User: The target is a phage-related protein from Pseudomonadota, possibly just one domain of it: MKKISAHFFKTDSGNQPVKEWLLMLGDPDKKIIGQDIKSIEFGWPRDYQPPTLVKNLHGKVNEVRSNISDGRIARVLFAVIDQKMVLLHGFVKKSQKTPKADLDLAKSRLRDYERG

The starting nanobody is: QVQLQESGGGLVQPGGSLRLSCAASGSDLSIGPVGWYRQVPGKERELVATIFSNGITIFADSARGRFTISRGNAKNTVYLQMNNLKPEDTAVYYCWSDWGLFGNSETWGQGTQVTVSS

In silico complex, binder last:
């Protein structure tokens, strides 16, 4: 049985940015990301060592890192609230630290989620 | 479409070992998690162990330390090695997989009986 369940963050206008981002990826990459997220749903919080899959970034904001096609790394920022794995922001960047702008966006969406 | 076939169940004495096999057929078997649930009559199915395509394994507390889960050399087979079996391990064991990215697209095997008794 899943420990937590993935949910797409929804903006005030009804958009689901992580879902829309996933739909723009090719099927192989979506499947890799989906499987990594599914393993977190089943194992949260203890069953994904080493830290290359999940990293805590700041407060409640975590990052799942997926090795997708062409040597790229997909990153999905999420928080766990009331047994929900809320998917806040998804992006593909070269191997580097999480950019401040992406982290700030995820933090803003988390504040919006907790208020509403 | 994915289909799952279990084998390796049977009667074993307490303290004994069994190895269950799950043969999967269908499209791309390396994508979904594959695992084992068990059911005692009158109770809900409970997770025993699962292995994910990224290599992560997850065990129920009752199985941890006694059972191991692995993929075979061919990616279409998953094994559950059960050691130091106890009467409370008696159940129908189901191979299970979930191929859906988000939400449920579960596939279940037919089940194989494991009985631990003198």
């Amino acid at each position: 049985m899943k420990k937590i369940s993935a949910h797409f963050f929804k903006t005030d206008s009804g958009n689901q940015p992580v879902k829309e981002w996933l739909l723009m990826l090719g099927d192989p990459d979506k499947k890799i990301i989906g499987q990594d997220i599914k393993s977190i749903e089943f194992g949260w919080p203890r069953d994904y060592q080493p830290p290359t899959l999940v990293k805590n970034l700041h407060g409640k904001v975590n990052e799942v890192r997926s090795n997708i096609s062409d040597g790229r790394i997909a990153r999905v920022l999420f928080a766990v609230i009331d047994q929900k794995m809320v998917l806040l922001h998804g992006f593909v960047k070269k191997s580097q630290k999480t950019p401040k702008a992406d982290l700030d966006l995820a933090k803003s969406r988390l504040r919006d989620y907790e208020r509403g | 479409q994915v289909q799952l076939q279990e084998s390796g169940g049977g009667l074993v004495q307490p303290g004994g070992s069994l190895r269950l096999s799950c043969a999967a057929s269908g499209s791309d078997l390396s994508i979904g998690p594959v695992g084992w649930y068990r059911q005692v009559p009158g109770k809900e199915r409970e997770l025993v162990a699962t292995i994910f395509s990224n290599g992560i394994t997850i065990f129920a507390d009752s199985a941890r330390g006694r059972f191991t889960i692995s993929r075979g050399n061919a990616k279409n087979t998953v094994y559950l090695q059960m050691n130091n079996l106890k009467p409370e391990d008696t159940a129908v064991y189901y191979c299970w997989s979930d191929w859906g990215l988000f939400g449920n697209s579960e596939t279940w095997g037919q089940g194989t009986q494991v009985t631990v008794s003198s």

How does it sit?

Expert: All structures and binding effects here are computed, not measured. Numbering runs sequentially along each chain rather than by an antibody scheme.

The nanobody lies against a largely helical surface. In CDR1, Ile31 rests on the target's Lys31. In CDR2, Phe52 covers the target's Lys38, Ser39 and Phe42, while Asn54 hydrogen-bonds to its Asp36 and Ser39. In CDR3, Asp98 forms a salt bridge with the target's Lys38, and Phe102 nestles against its Phe8, Leu22 and Ile37. This design is the first template.

User: What does L101V/G103Y do in CDR3?

Expert: Leu101 leans on the target's Lys31, and Gly103 grazes its Lys2 and Lys38. The pair is expected to help and becomes the template. Val101 meets both Lys30 and Lys31 of the target, while Tyr103 only brushes Lys38. Valine may fit the lysines' hydrocarbon stems better, though either mutation could be responsible.

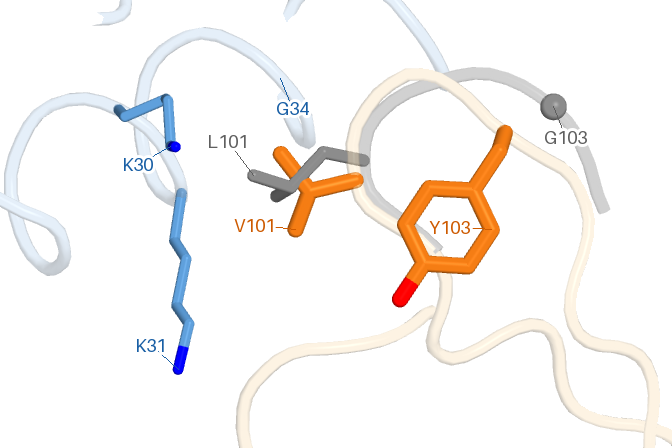
L101V/G103Y beside the target's Lys30, Lys31 and Gly34, with old side chains gray, new ones orange and target residues blue. These views use one predicted model apiece and draw its polar contacts as dashes; the text follows the consensus of the predictions, so the two can differ.

User: And F52V/I56L in CDR2?

Expert: Phe52 covers the target's Lys38, Ser39 and Phe42, and Ile56 contacts its Ser39, Tyr48 and Pro50. Predicted binding is greatly reduced, with no reliable pose, so the template stays. Valine probably cannot fill the ring's space.

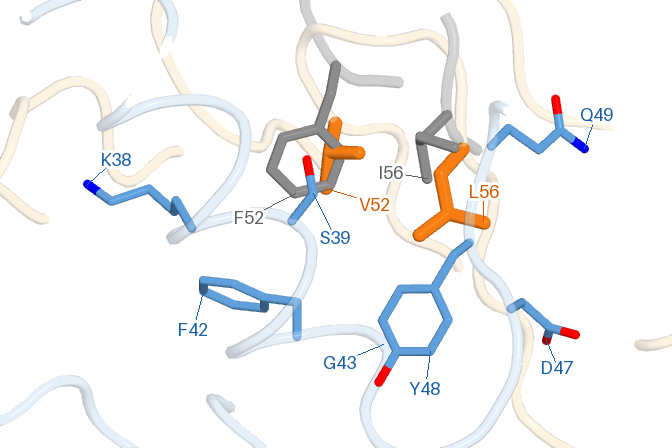
F52V/I56L near the target's Lys38, Ser39, Phe42 and Tyr48.

User: What about F59I/F102R?

Expert: Phe59 skims the target's Asp47, while Phe102 sits among its Phe8, Leu22, Ile33, Gly34 and Ile37. This is predicted to weaken binding severely, and the model cannot place the nanobody with confidence. Putting a charge in that greasy patch is the likelier cause.

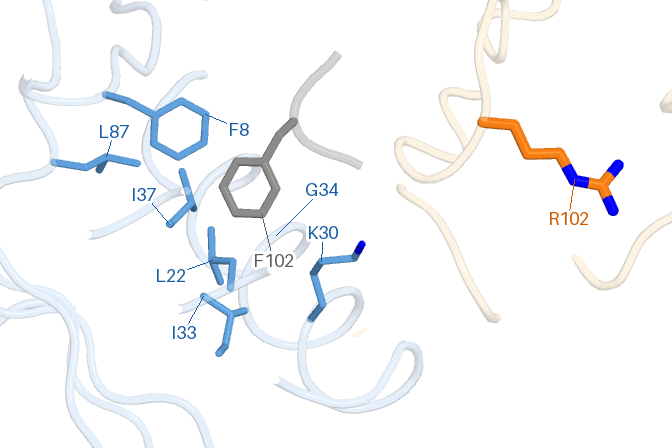
F102R overlaid on the template's pose, by the target's Phe8, Leu22 and Ile37.

User: How does G55T/G100Q fare?

Expert: Gly55 has no lasting contact, and Gly100's backbone hydrogen-bonds to the target's Lys38. The variant is expected to hurt badly, leaving no dependable pose. Glycine allows tight turns and close approach, which either loop may need.

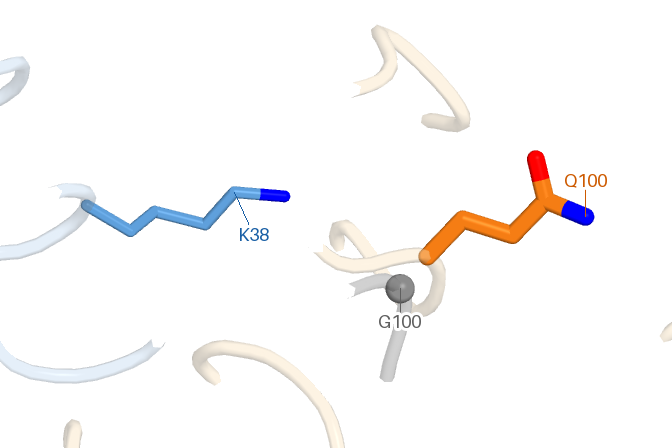
G100Q beside the target's Lys38.

User: Take F102E/Y103R.

Expert: Phe102 occupies the target's hydrophobic patch, and Tyr103 brushes its Lys38. Predicted binding drops sharply, and the pose becomes uncertain. With both charges now tried at 102, lost nonpolar packing is a plausible common cause.

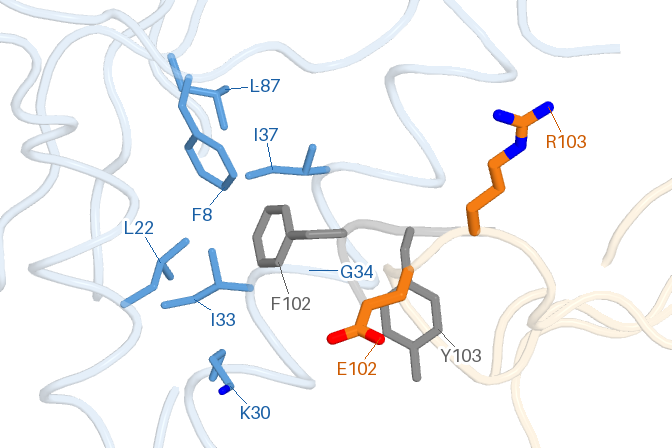
F102E/Y103R overlaid on the template's pose, near the target's Phe8, Leu22 and Ile37.

User: And F59Q/N104E?

Expert: Phe59 grazes the target's Asp47, and Asn104 hydrogen-bonds to its Lys2. Predicted binding is essentially unchanged, so the template stands. Gln59 makes no steady contact, and Glu104 forms a salt bridge with that lysine, perhaps an even trade for the hydrogen bond.

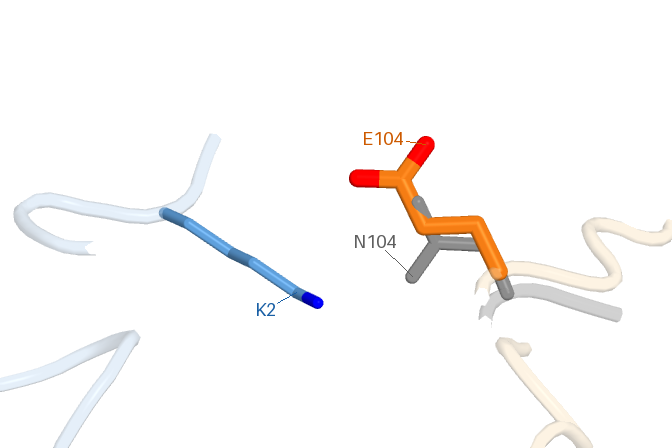
N104E beside the target's Lys2.

User: What happens with I31N/W99F?

Expert: Ile31 rests on the target's Lys31, while Trp99 in CDR3 touches nothing consistently. Predicted binding is improved, making this the template. Asn31 keeps the packing, adds a hydrogen bond to that lysine, and bonds through its backbone to the target's Gln35. Phe99 grazes Gln35, and Phe102 gains the target's Lys30. An amide suits a lysine neighbor, but the mutations' shares cannot be separated.

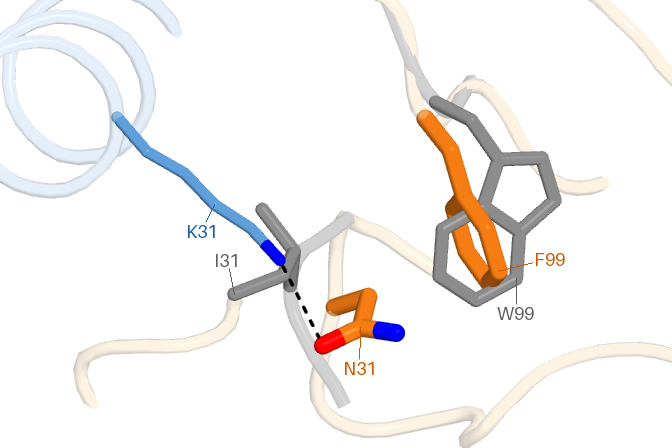
I31N/W99F with the target's Lys31.

User: How about F59L/F99M?

Expert: Phe59 now has no steady partner, and Phe99 only skims the target's Gln35. The variant is expected to make little difference and is not kept. Neither new residue holds a contact, suggesting both positions are peripheral.

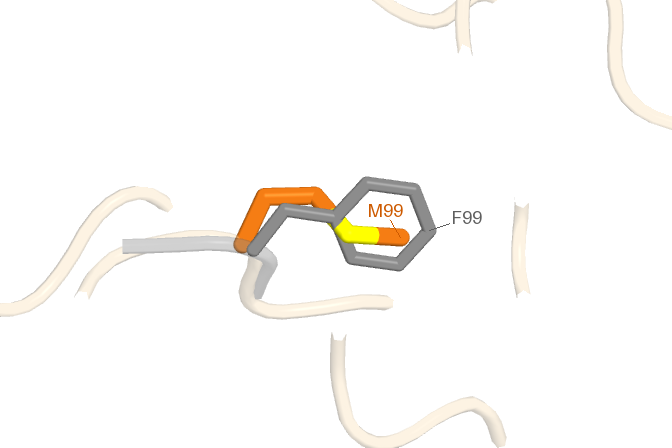
F99M, with no target residue near enough to draw.

User: What does N31I/V101G do?

Expert: Asn31 bonds to the target's Lys31 and Gln35, and Val101 lies against its Lys30 and Lys31. The pair is predicted to weaken binding. Ile31 retains only packing, and Phe102 loses the target's Lys30. Gly101's backbone bonds to the target's Lys38, and Asp98 packs there too, apparently without making up for the missing valine.

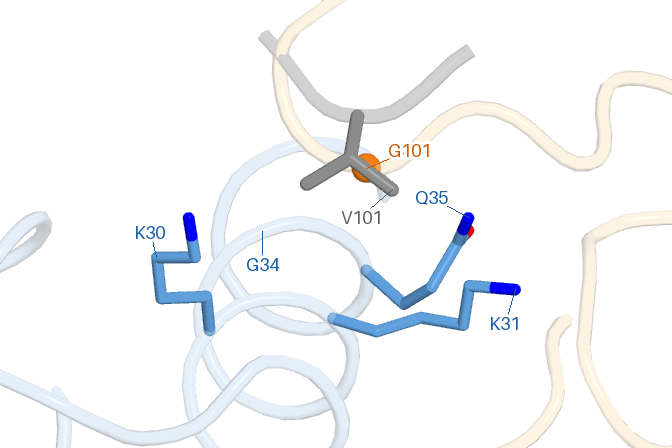
V101G near the target's Lys30, Lys31, Gly34 and Gln35.

User: And N31I/G32A?

Expert: Asn31 has those same bonds, and Gly32 lightly touches the target's Gln35. Predicted binding stays about level, and the template remains. Ile31 keeps only the backbone bond to Gln35, which Ala32 grazes. Unless alanine compensates, Asn31's side chain matters little, pointing to V101G in the previous variant.

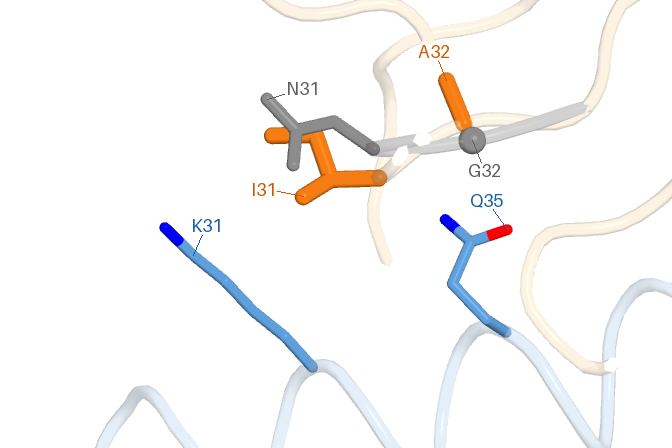
N31I/G32A by the target's Lys31 and Gln35.

User: What about I56Q/F99L?

Expert: Ile56 now brushes the target's Ser39, Tyr48 and Leu53, and Phe99 its Gln35. This is expected to hurt greatly, and no trustworthy pose emerges. Such light contacts do not explain the loss.

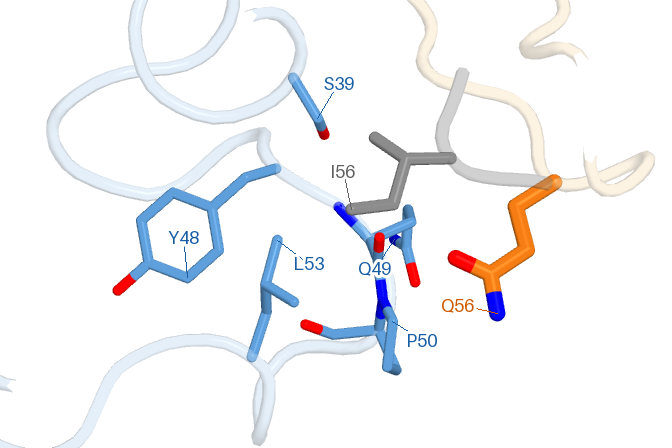
I56Q near the target's Ser39, Tyr48 and Leu53.

User: Consider F52M/Y103W.

Expert: Phe52 spans the target's Lys38, Ser39 and Phe42, and Tyr103 skims Lys38. Predicted binding falls steeply, without a reliable pose. Flexible methionine may be a poor substitute for a flat ring, or tryptophan may crowd the interface.

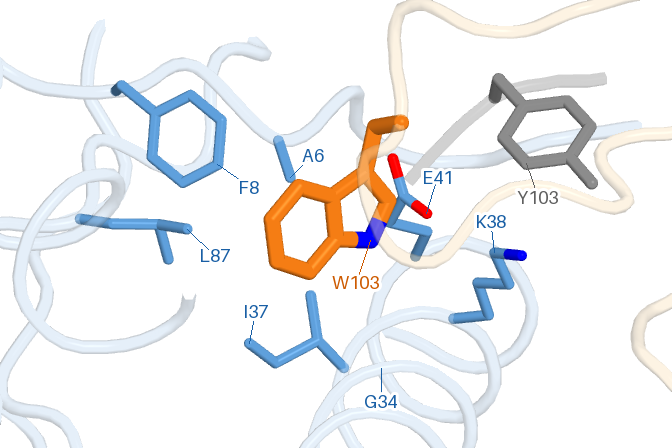
Y103W near the target's Phe8, Ile37, Lys38 and Glu41.

User: And F52I/F99E?

Expert: Phe52 covers that same surface, and Phe99 grazes the target's Gln35. The variant is predicted to weaken binding drastically, again with no settled pose. Hydrophobicity alone seems insufficient at 52, although the new charge at 99 could contribute.

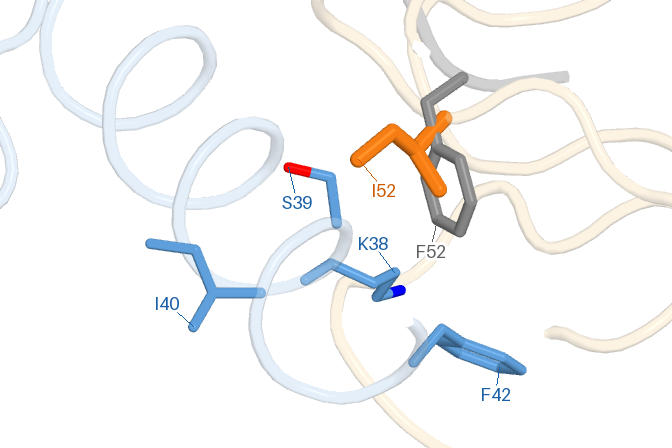
F52I overlaid on the template's pose, by the target's Lys38, Ser39 and Phe42.

User: How does N31Q/N54V do?

Expert: Asn31 bonds to the target's Lys31 and Gln35, and Asn54 to its Asp36 and Ser39. Predicted binding is much reduced. Gln31 loses steady contact, Val54 merely grazes the target's Ile32 and Asp36, and Phe102 leaves its Lys30. Valine's side chain cannot hydrogen-bond, so position 54 is the likelier cause.

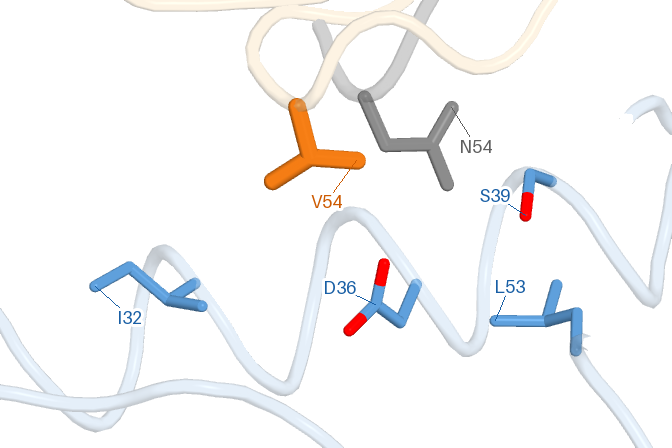
N54V near the target's Ile32, Asp36 and Ser39.

User: What about N31I/V101L?

Expert: Asn31 engages the target's Lys31 and Gln35, and Val101 its Lys30 and Lys31. Restoring the starting residues is expected to hurt. Ile31 only packs on the target's Lys31, Leu101 meets its Lys31 and Gly34, and Phe102 trades its Lys30 for Leu87. Since N31I was tolerated alongside G32A, valine probably fits 101 better than leucine or glycine.

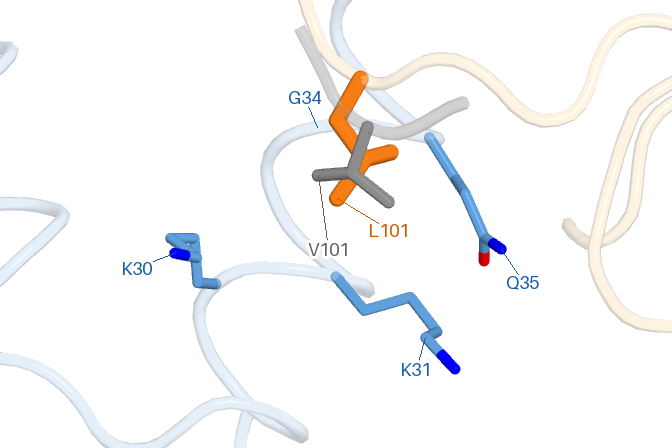
V101L by the target's Lys30, Lys31 and Gly34.

User: And P33A/S53T?

Expert: Pro33 in CDR1 rests on the target's Lys38, and Ser53 in CDR2 on its Gln35. This is predicted to strengthen binding and becomes the template. Thr53 still packs on Gln35, which now bonds to the backbones of Ala33 and Gly100. Thr57's backbone bonds to the target's Arg46, and Asp98 packs on its Lys38, while Asn31 lets go of its Lys31. Replacing proline frees a backbone NH, which may allow this reseating, though threonine could also contribute.

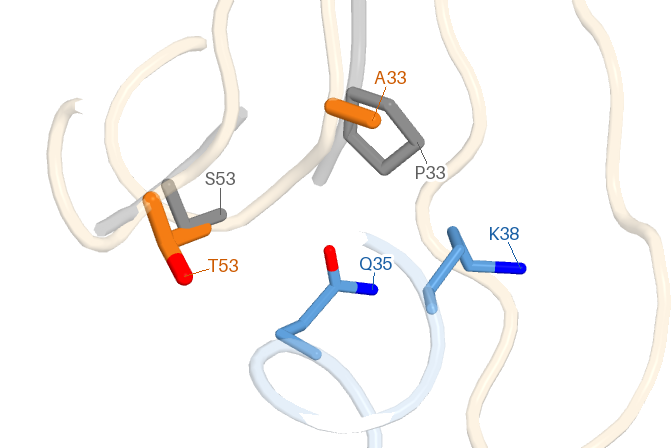
P33A/S53T beside the target's Gln35 and Lys38.

User: What does N54R/N104Q do?

Expert: Asn54 hydrogen-bonds to the target's Asp36 and Ser39, and Asn104 to its Lys2. Predicted binding is reduced by a wide margin. Arg54 forms a salt bridge with the target's Asp36 and bonds to its Arg65 backbone, Gln104 only packs on its Lys2, and Ile56 gains its Leu53. The bonds from Tyr37 to the target's Met1 and from Thr57 to its Arg46 vanish. The long arginine may displace the nanobody despite its complementary charge.

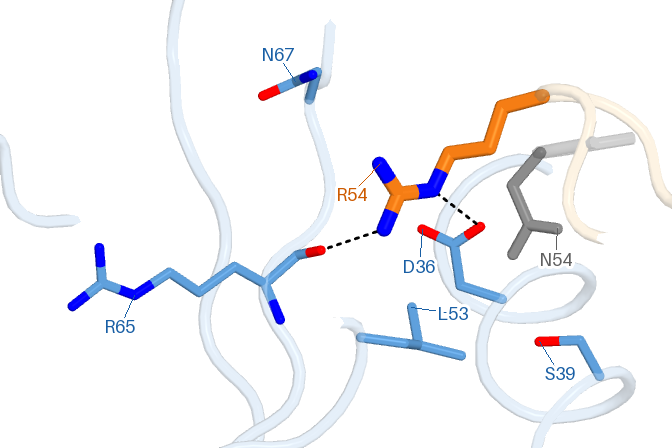
N54R near the target's Asp36, Ser39 and Arg65.

User: Take F52L/N104F.

Expert: Phe52 lies over the target's Lys38, Ser39 and Phe42, and Asn104 bonds to its Lys2. The pair is expected to hurt severely, with no dependable pose. Leucine probably shares the other aliphatic residues' shortcomings at 52, and phenylalanine cannot keep the side-chain hydrogen bond at 104.

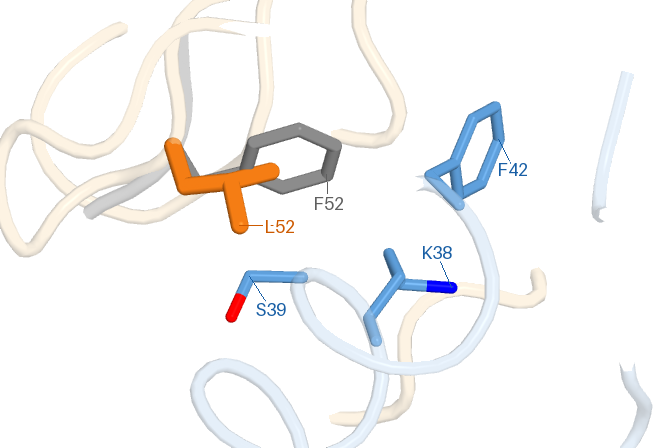
F52L overlaid on the template's pose, by the target's Lys38, Ser39 and Phe42.

User: And T53N/F102Q?

Expert: Thr53 contacts the target's Gln35, and Phe102 its Phe8, Leu22, Gly34, Ile37 and Leu87. Predicted binding is far weaker and the pose uncertain, so the template holds. Even an uncharged polar residue seems ill suited to that patch.

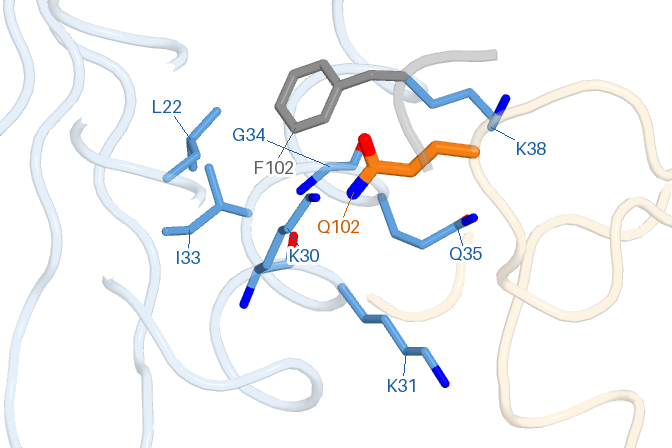
F102Q overlaid on the template's pose, near the target's Leu22, Ile33 and Gly34.

User: Which design comes out best?

Expert: The one carrying I31N/P33A/S53T/W99F/L101V/G103Y, with a confidently modelled interface and much better predicted binding than the start: QVQLQESGGGLVQPGGSLRLSCAASGSDLSNGAVGWYRQVPGKERELVATIFTNGITIFADSARGRFTISRGNAKNTVYLQMNNLKPEDTAVYYCWSDFGVFYNSETWGQGTQVTVSS

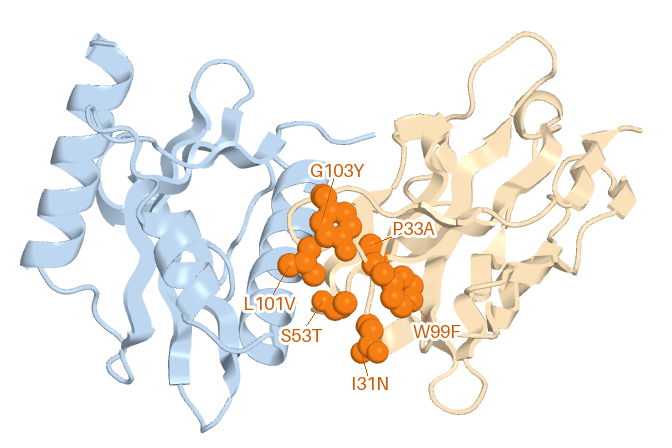
The final complex, with the target pale blue, the nanobody pale orange and changed side chains as orange spheres.

User: So what does this target want?

Expert: The predictions favor two aromatic anchors on the nanobody: Phe52 over the target's Lys38, Ser39 and Phe42, and Phe102 in the patch around its Phe8, Leu22 and Ile37. They also favor a compact hydrogen-bonding Asn54 facing the target's Asp36 and Ser39, Val101 against its Lys30 and Lys31, and Ala33 with Thr53 at its Gln35. Asp98 pairing with the target's Lys38 and Trp96 on its Phe42 complete the interface, though neither was varied.

They disfavor aliphatic residues at 52, polar or charged ones at 102, and valine or arginine at 54, and they suggest caution with Gly55, Ile56 and Gly100. Position 59 looks tolerant, and 104 accepts asparagine or glutamate. Because mutations always came in pairs, each single-position preference remains an inference.